# Pairing a strand and covering a helix on 4a-hydroxytetrahydrobiopterin dehydratase

An exposed β-strand edge offers backbone hydrogen bonds, but water already satisfies them. A binder must replace that water with well-aligned partners while fitting its side chains to the neighboring surface. On 4a-hydroxytetrahydrobiopterin dehydratase from an unclassified Ferrovum, such a strand lay beside a helix bearing both greasy and polar groups.

Target sequence, possibly one domain of the protein: MTQLLPLTDQDIAQALSQTLNNWSYVSQRLIRKWHTKNWLESMAVVNQISIIAEKEQHHPNLTIKYSEVIVELYTHDINAITRLDVILADAIEKDIQGIIN

Starting 90-residue minibinder: DDDDDDDAEYELTMRVRPRKGGKPEATVSVSQDANGDLVMTFTLGGSVYKFIFDPDDPDLEDALEEALDFVEQIGKPDFDEVEVELKKIK

Computed backbone of the complex, before any changes:
């Protein structure tokens, strides 16, 4: 049984209050922004997120600037946030913490 | 020496040839947005990477080169050739 169902607003709020407390829920998307020192650090973050996305077999949209990396998550097949988005967000948050620090 | 080239402008042209005999899994395009920023959009494996460059950034050429190097490295399985031309217009 395939379980690619939209999360409720309550499910999303719970994730934001727990492991994703640095993420935002905006316009039906999960959003995370990191400030970076320069392009080199922005590229290091982007490279690591691409590795995580490949491992999780789920894919974000990314915006990369000189001092900023923005991640946008949703499940595009159903145009909603699903458990896959929360799993990927959690993996990204844990892994990127070691790069930015 | 005449060194008053403070407002350099660039035109970026990128051509990507997909792998022969296969369907492309990656795409690259470059455009300019309404703010005049250079936007390089790279799609691979369902991920969309949008690189936004300030054309007035003194580090612009280094930033472009690093982003292009990333795209070439991670997109290699899907490209036979990547041709990049950066022209200083001003």
């Amino acid at each position: 049984m395939t379980q690619l169902l939209p999360l409720t607003d309550q499910d999303i709020a719970q994730a934001l209050s727990q492991t994703l407390n640095n993420w935002s829920y905006v316009s039906q998307r999960l959003i995370r922004k990191w400030h970076t020192k320069n392009w080199l650090e922005s590229m290091a973050v982007v490279n690591q997120i691409s590795i995580i996305a490949e491992k999780e077999q789920h894919h974000p949209n990314l915006t990369i600037k000189y001092s900023e990396v923005i991640v946008e998550l949703y499940t595009h097949d159903i145009n909603a946030i699903t458990r896959l988005d929360v799993i990927l967000a959690d993996a990204i948050e844990k892994d990127i913490q070691g790069i930015i620090n | 020496d005449d060194d008053d080239d403070d407002d350099a402008e660039y035109e970026l042209t990128m051509r990507v040839r997909p792998r022969k005999g296969g369907k492309p899994e990656a795409t690259v395009s470059v455009s300019q947005d309404a703010n005049g920023d250079l936007v390089m959009t790279f799609t691979l494996g369902g991920s969309v990477y949008k690189f936004i460059f300030d054309p007035d950034d003194p580090d612009l050429e280094d930033a472009l080169e690093e982003a292009l190097d990333f795209v070439e490295q991670i997109g290699k399985p899907d490209f036979d050739e990547v041709e990049v031309e950066l022209k200083k217009i001003k």

All structures and outcomes here were computed by a prediction model, and real binding may differ.

At the start, the binder's fourth strand paired with the target's strand at Leu62 and Ile64. The binder's Tyr49, Phe51 and Phe53, on that strand, and Ala63 and Phe70, on its first helix, reached the target's helix between Trp39 and Ser50. Each trial swapped binder residues in the current lead, the best design so far, and was judged against it.

## Trial 1: Gly46Phe, Phe51Tyr, Phe53Tyr

With Gly46Phe, Phe51Tyr and Phe53Tyr, predicted binding was far weaker. The binder's Phe51 had rested on the target's Trp39, Met43 and Ile64, and its Phe53 on Trp39, but the variant could not be placed reliably. Burying hydroxyls on this nonpolar patch may have been costly, as may losing the flexible loop glycine.

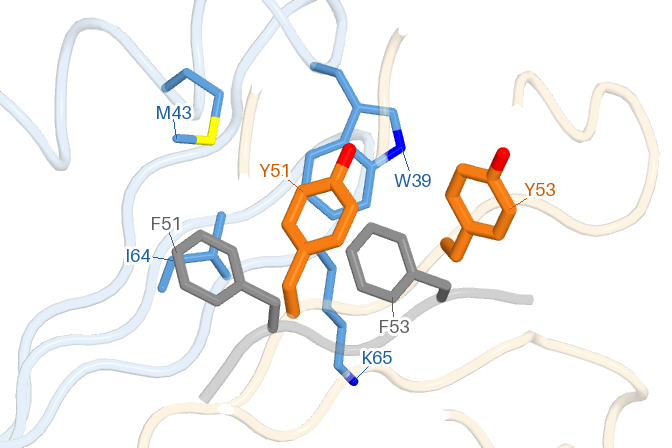
Phe51Tyr and Phe53Tyr laid onto the earlier pose, with old side chains gray, new ones orange and the target's Trp39, Met43, Ile64 and Lys65 blue. Here and below, any dashes link polar atoms that lie close in one sampled model; only those that persist from model to model count as bonds in the text.

## Trial 2: Tyr49Phe, Ala67Leu, Phe70Pro

The modelled interface deteriorated sharply after Tyr49Phe, Ala67Leu and Phe70Pro. Binder residue 49 kept the target's Leu62 but lost Val46 and Ser50, residue 70 lost the target's Asn47, and the new leucine only grazed Met43. Proline, which cannot donate a backbone hydrogen bond, may also have strained the binder's helix.

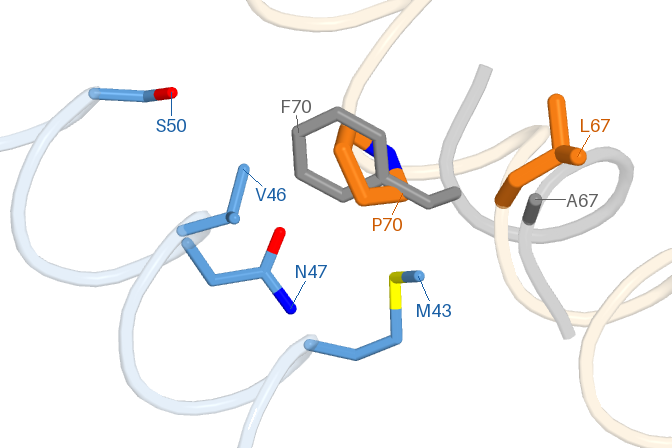
Phe70Pro and Ala67Leu beside the target's Met43, Val46, Asn47 and Ser50.

## Trial 3: Phe70His

Phe70His alone was expected to be a much weaker binder. Phenylalanine had covered the target's Met43, Val46 and Asn47, whereas histidine gave no dependable pose. A smaller, polar ring probably suited this largely greasy surface poorly.

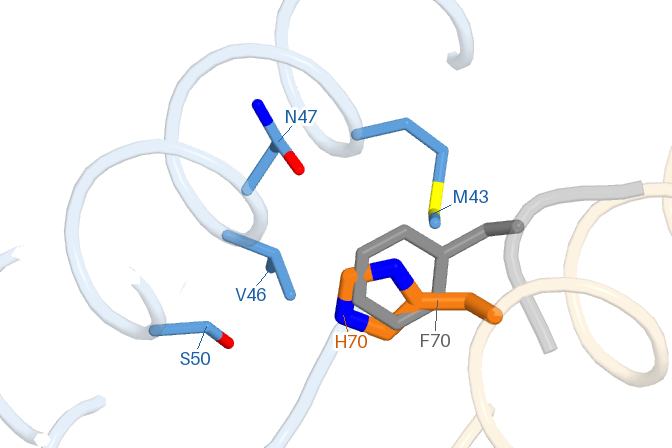
Phe70His with the target's Met43, Val46, Asn47 and Ser50.

## Trial 4: Glu66Arg, Phe70Leu, Ile74Tyr

Glu66Arg, Phe70Leu and Ile74Tyr, all on the binder's helix, lowered predicted affinity. Arginine settled against the target's Leu40 and tyrosine against its Ser50, but leucine held only Met43, giving up Val46 and Asn47. The added contacts may not have repaid the loss of the broad ring.

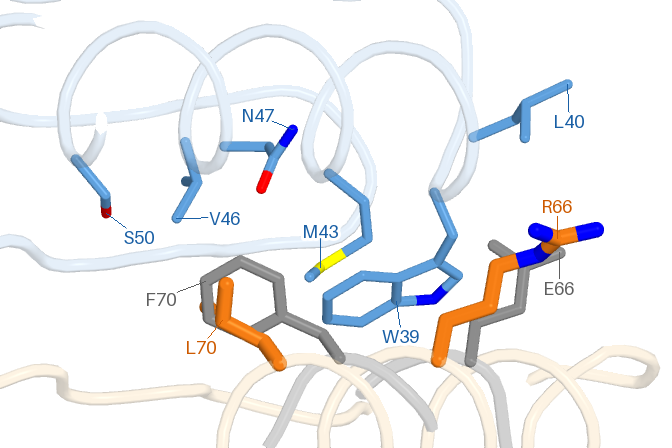
Phe70Leu and Glu66Arg along the target's helix from Trp39 to Ser50.

## Trial 5: Ser47Leu

Ser47Leu was inferior by the score. At the start of the binder's strand, leucine leaned on the target's His59 and Pro60, which serine had only brushed, and the binder's Tyr49 gained a hydrogen bond to the target's Ser50. These gains did not explain the decline.

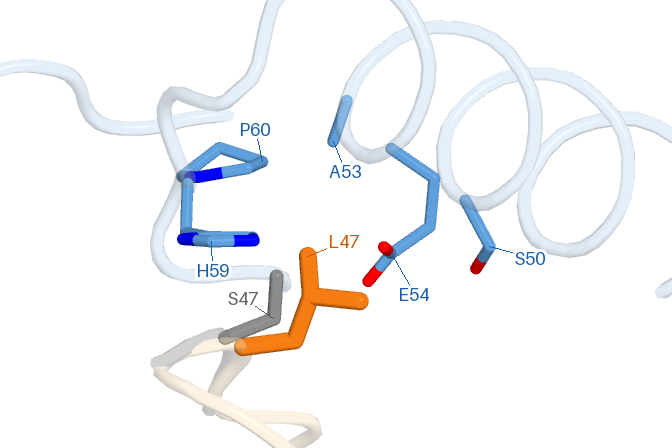
Ser47Leu near the target's Ser50, His59 and Pro60.

## Trial 6: Lys50Met, Phe51His, Phe53Trp

Predicted binding became far weaker with Lys50Met, Phe51His and Phe53Trp. No credible complex emerged to show the former backbone bonds from binder residue 50 to the target's Leu62 and Ile64. A polar histidine facing the target's Trp39, Met43 and Ile64 was a plausible cause, though not tested alone.

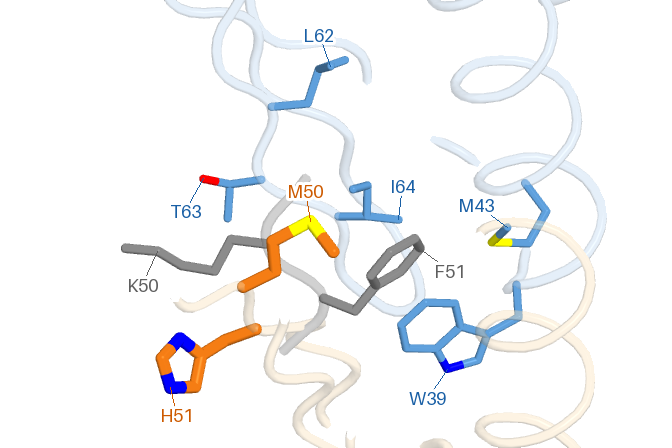
Phe51His and Lys50Met laid onto the earlier pose, by the target's Trp39, Met43 and Ile64.

## Trial 7: Tyr49Lys

Tyr49Lys left predicted affinity much lower. Tyrosine had bridged the target's helix and strand through Val46, Ser50 and Leu62; with lysine, the binder's position was uncertain. A flexible, charged chain was presumably a poor substitute for a ring between nonpolar groups.

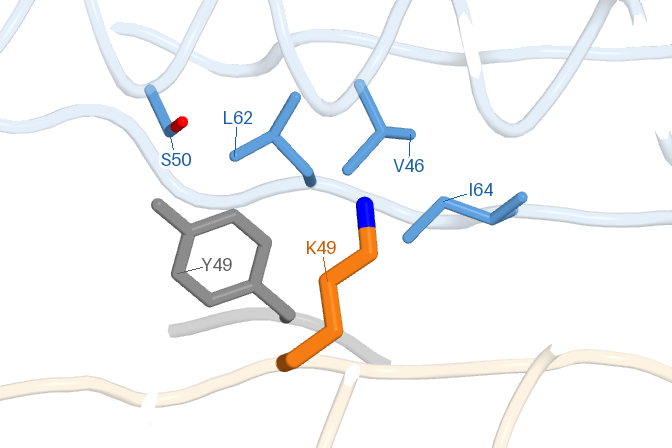
Tyr49Lys laid onto the earlier pose, among the target's Val46, Ser50, Leu62 and Ile64.

## Trial 8: Ser47Thr, Glu66Val, Ile74Gln

With Ser47Thr, Glu66Val and Ile74Gln, the modelled interface improved, and this variant became the current lead. Threonine met the target's His59 and Pro60, while valine packed against its Leu40 and Met43, which glutamate had hardly reached. Glutamine merely skimmed the target's Asn47. The binder's Tyr49 added contact with the target's Ile64 and a hydrogen bond to Ser50. Replacing a charge beside greasy residues made chemical sense, but no swap could be credited separately.

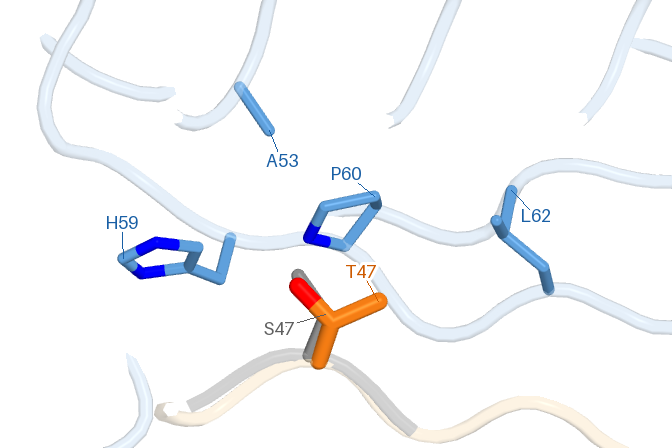
Ser47Thr beside the target's Ala53, His59, Pro60 and Leu62.

## Trial 9: Tyr49His, Phe51Asp, Phe70Tyr

Tyr49His, Phe51Asp and Phe70Tyr together were far inferior by the score. Three rings that had covered the target's Met43, Val46, Leu62 and Ile64 gave way to more polar groups, and no trustworthy pose remained. Stripping water from aspartate would be especially expensive here.

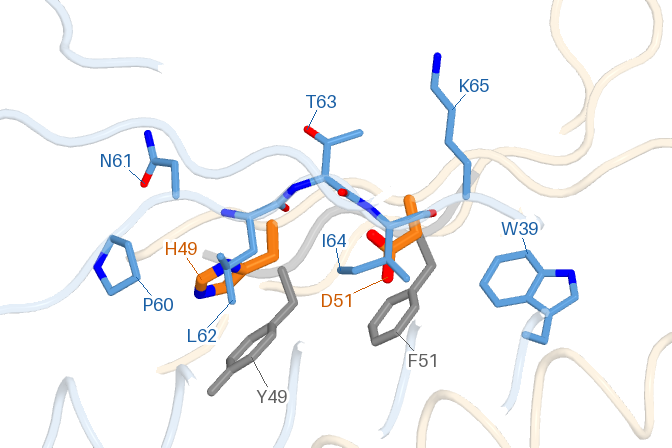
Tyr49His and Phe51Asp laid onto the earlier pose, by the target's Trp39 and Pro60 through Lys65.

## Trial 10: Lys50Thr, Ala63Met, Ala67Thr

Predicted binding was stronger with Lys50Thr, Ala63Met and Ala67Thr, and all three entered the current lead. The binder's Thr50 preserved the strand pairing. On its helix, Met63 reached the target's Tyr66 as well as Trp39, and Thr67 formed a hydrogen bond to Trp39 where alanine had made no lasting contact. The binder's Phe51 also regained contact with Trp39, so fuller enclosure of that indole may have helped.

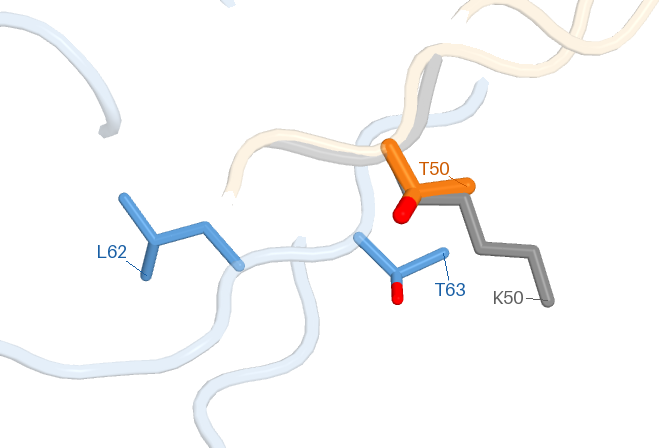
Lys50Thr opposite the target's Leu62 and Thr63.

## Trial 11: Gly45Leu, Thr47Ile, Phe70Met

Gly45Leu, Thr47Ile and Phe70Met produced what was expected to be a far weaker binder. Loop residue 45 kept its backbone bond to the target's His59, and isoleucine added the target's Ser50 and His59 to threonine's contacts. Methionine, however, touched only the target's Met43. Uncovering Val46 and Asn47 again was a likely contributor.

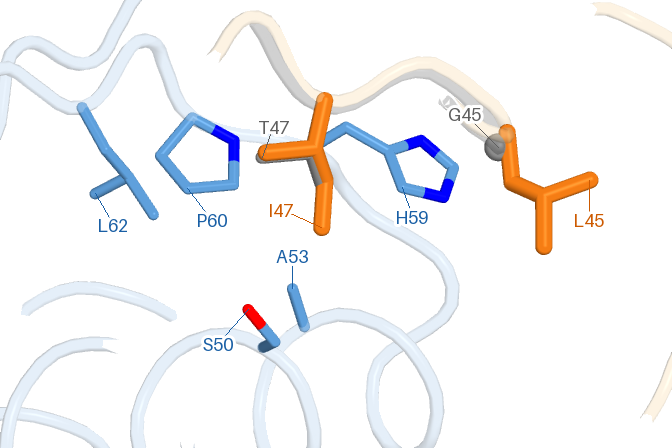
Thr47Ile and Gly45Leu near the target's Ser50, His59, Pro60 and Leu62.

## Trial 12: Ile52Val, Phe53Trp, Phe70Tyr

After Ile52Val, Phe53Trp and Phe70Tyr, the modelled interface deteriorated. The shorter valine retained its backbone bond to the target's Ile64 but no longer lay against Thr63 and Lys65. Tryptophan still met the target's Trp39, while tyrosine lost its Val46. Either loss of packing could have mattered.

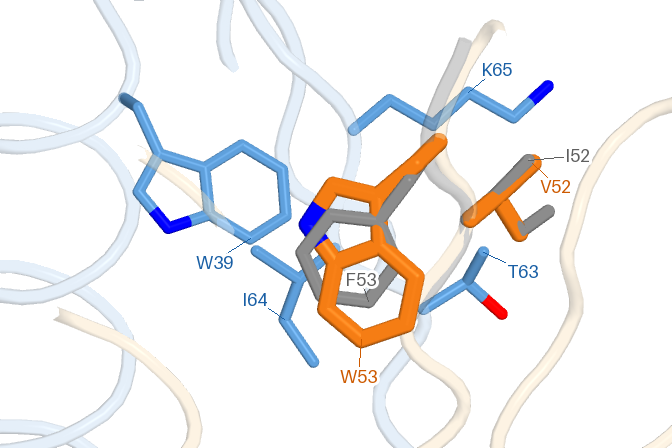
Ile52Val and Phe53Trp with the target's Trp39, Thr63, Ile64 and Lys65.

## Trial 13: Gly45Ala

Gly45Ala left predicted affinity essentially unchanged and was not kept. This binder loop residue bonded to the target's His59 through its backbone, which alanine did just as glycine had.

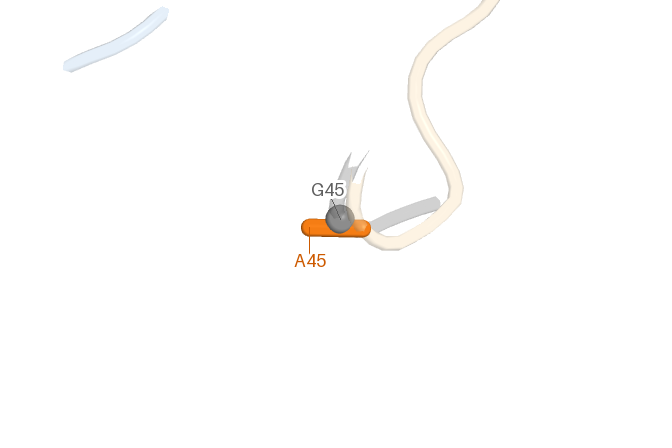
Gly45Ala, with no target residue near enough to draw.

## Trial 14: Met63Ile, Val66Ile, Thr67Ile

Predicted binding was weaker with Met63Ile, Val66Ile and Thr67Ile. Binder residue 66 added the target's Met43 to Leu40, but residue 63 lost the target's Tyr66, and residue 67, lacking a hydroxyl, lost its hydrogen bond to Trp39. Reach and a polar partner seemed to count for more than extra nonpolar bulk.

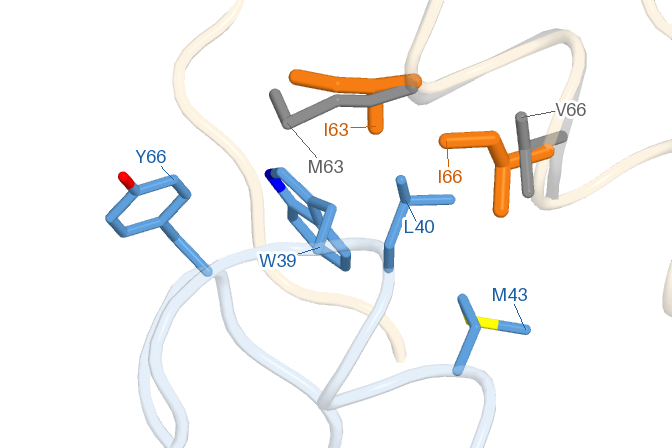
Val66Ile and Met63Ile by the target's Trp39, Leu40, Met43 and Tyr66.

## Trial 15: Val48Ile

Val48Ile was comparable by the score, so valine stayed. Both strand-favoring residues made backbone bonds to the target's Pro60 and Leu62 and rested on its Asn61; the extra carbon found no new partner.

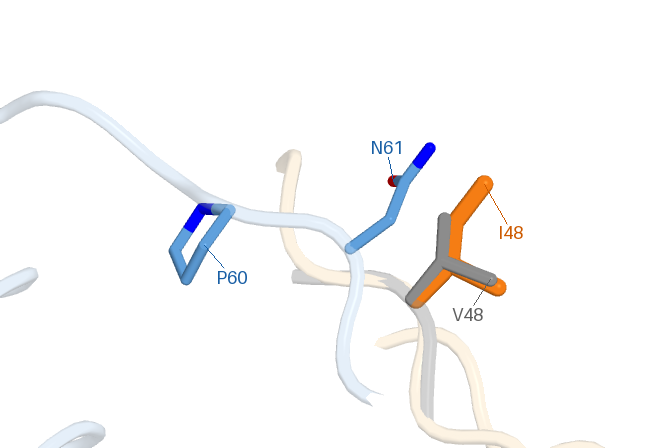
Val48Ile next to the target's Pro60 and Asn61.

## Trial 16: Phe53Ile

Phe53Ile raised predicted affinity and became the current lead. Isoleucine lay against the target's Trp39, as phenylalanine had. The binder's Thr67 now also packed on that indole, although its Tyr49 lost the target's Ile64. A compact, β-branched side chain may have suited the strand and let its neighbors fit more closely around Trp39.

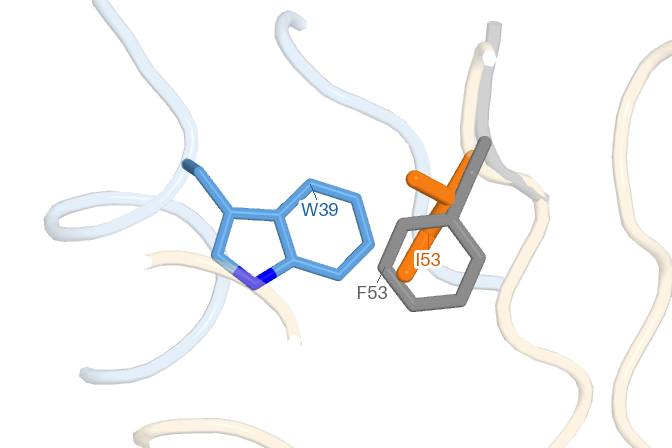
Phe53Ile against the target's Trp39.

## Trial 17: Asp59Glu

Asp59Glu made no appreciable difference to predicted binding and was set aside. Aspartate in this binder loop had no consistent target partner, and the longer glutamate only just reached the target's Tyr66.

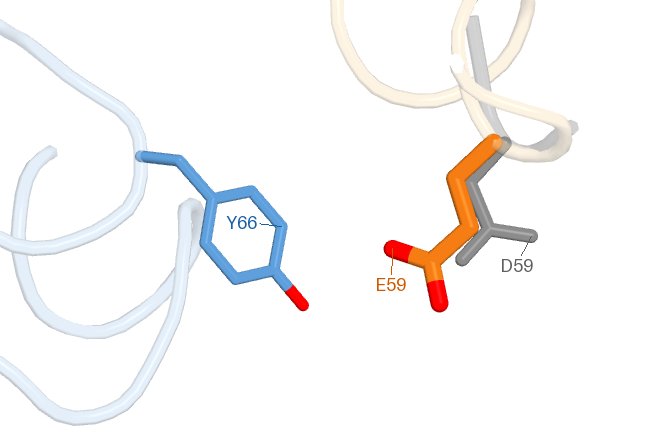
Asp59Glu near the target's Tyr66.

## Trial 18: Thr50Lys

Thr50Lys, restoring the original residue, was expected to be a weaker binder. The backbone bonds to the target's Leu62 and Ile64 survived, and the binder's Tyr49 regained Ile64. However, the binder's Thr47, Val48 and Thr67 lost packing against the target's Leu62, Asn61 and Trp39, respectively. This isolated a benefit of threonine, perhaps because its β-branching steadied the strand.

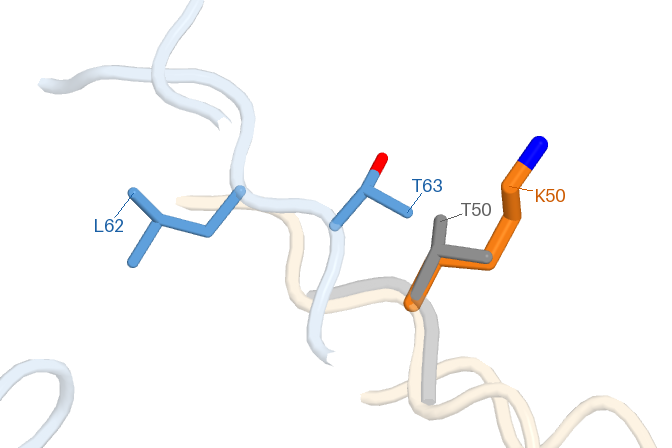
Thr50Lys across from the target's Leu62 and Thr63.

## Trial 19: Glu9Pro

With Glu9Pro, the modelled interface was about as good as before, and the swap was not adopted. Neither residue made sustained contact with the target from this binder loop.

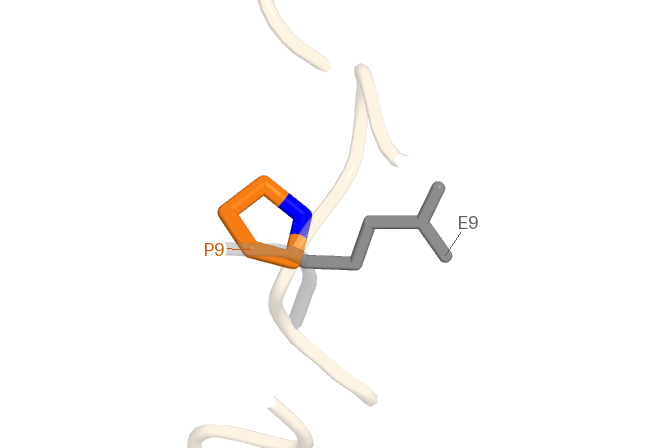
Glu9Pro, with no target residue within drawing range.

## What this target wants from a binder

The best design came from trial 16 and carried Ser47Thr, Lys50Thr, Phe53Ile, Ala63Met, Glu66Val, Ala67Thr and Ile74Gln. Its interface was modelled with confidence, and its predicted binding was far stronger than that of the starting design.

Final sequence: DDDDDDDAEYELTMRVRPRKGGKPEATVSVSQDANGDLVMTFTLGGTVYTFIIDPDDPDLEDMLEVTLDFVEQQGKPDFDEVEVELKKIK

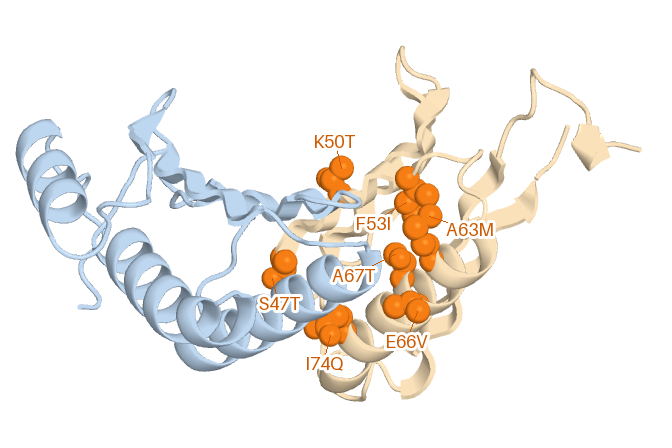
The final complex, with the target pale blue, the binder pale orange and side chains changed from the start as orange spheres.

The predictions favored a binder strand whose residues 48, 50 and 52 paired with the target's backbone from Pro60 to Ile64. Valine or isoleucine served at 48, threonine beat lysine at 50, and isoleucine at 52 reached the target's Thr63 and Lys65. The binder's Tyr49, Phe51 and Phe70 covered the nonpolar surface formed by the target's Met43, Val46, Leu62 and Ile64. Every variant replacing one of those rings fared worse, although only Tyr49Lys and Phe70His were tested alone.

Around the target's Trp39, the predictions favored a compact isoleucine at binder position 53. With support only from combined swaps, they also favored a long methionine at 63, a hydrogen-bonding threonine at 67, a valine at 66 facing the target's Leu40, and a small threonine at 47 beside its Pro60. They argued against charged or more polar replacements for the three rings, leucine at 47, and judging a swap by added contacts alone.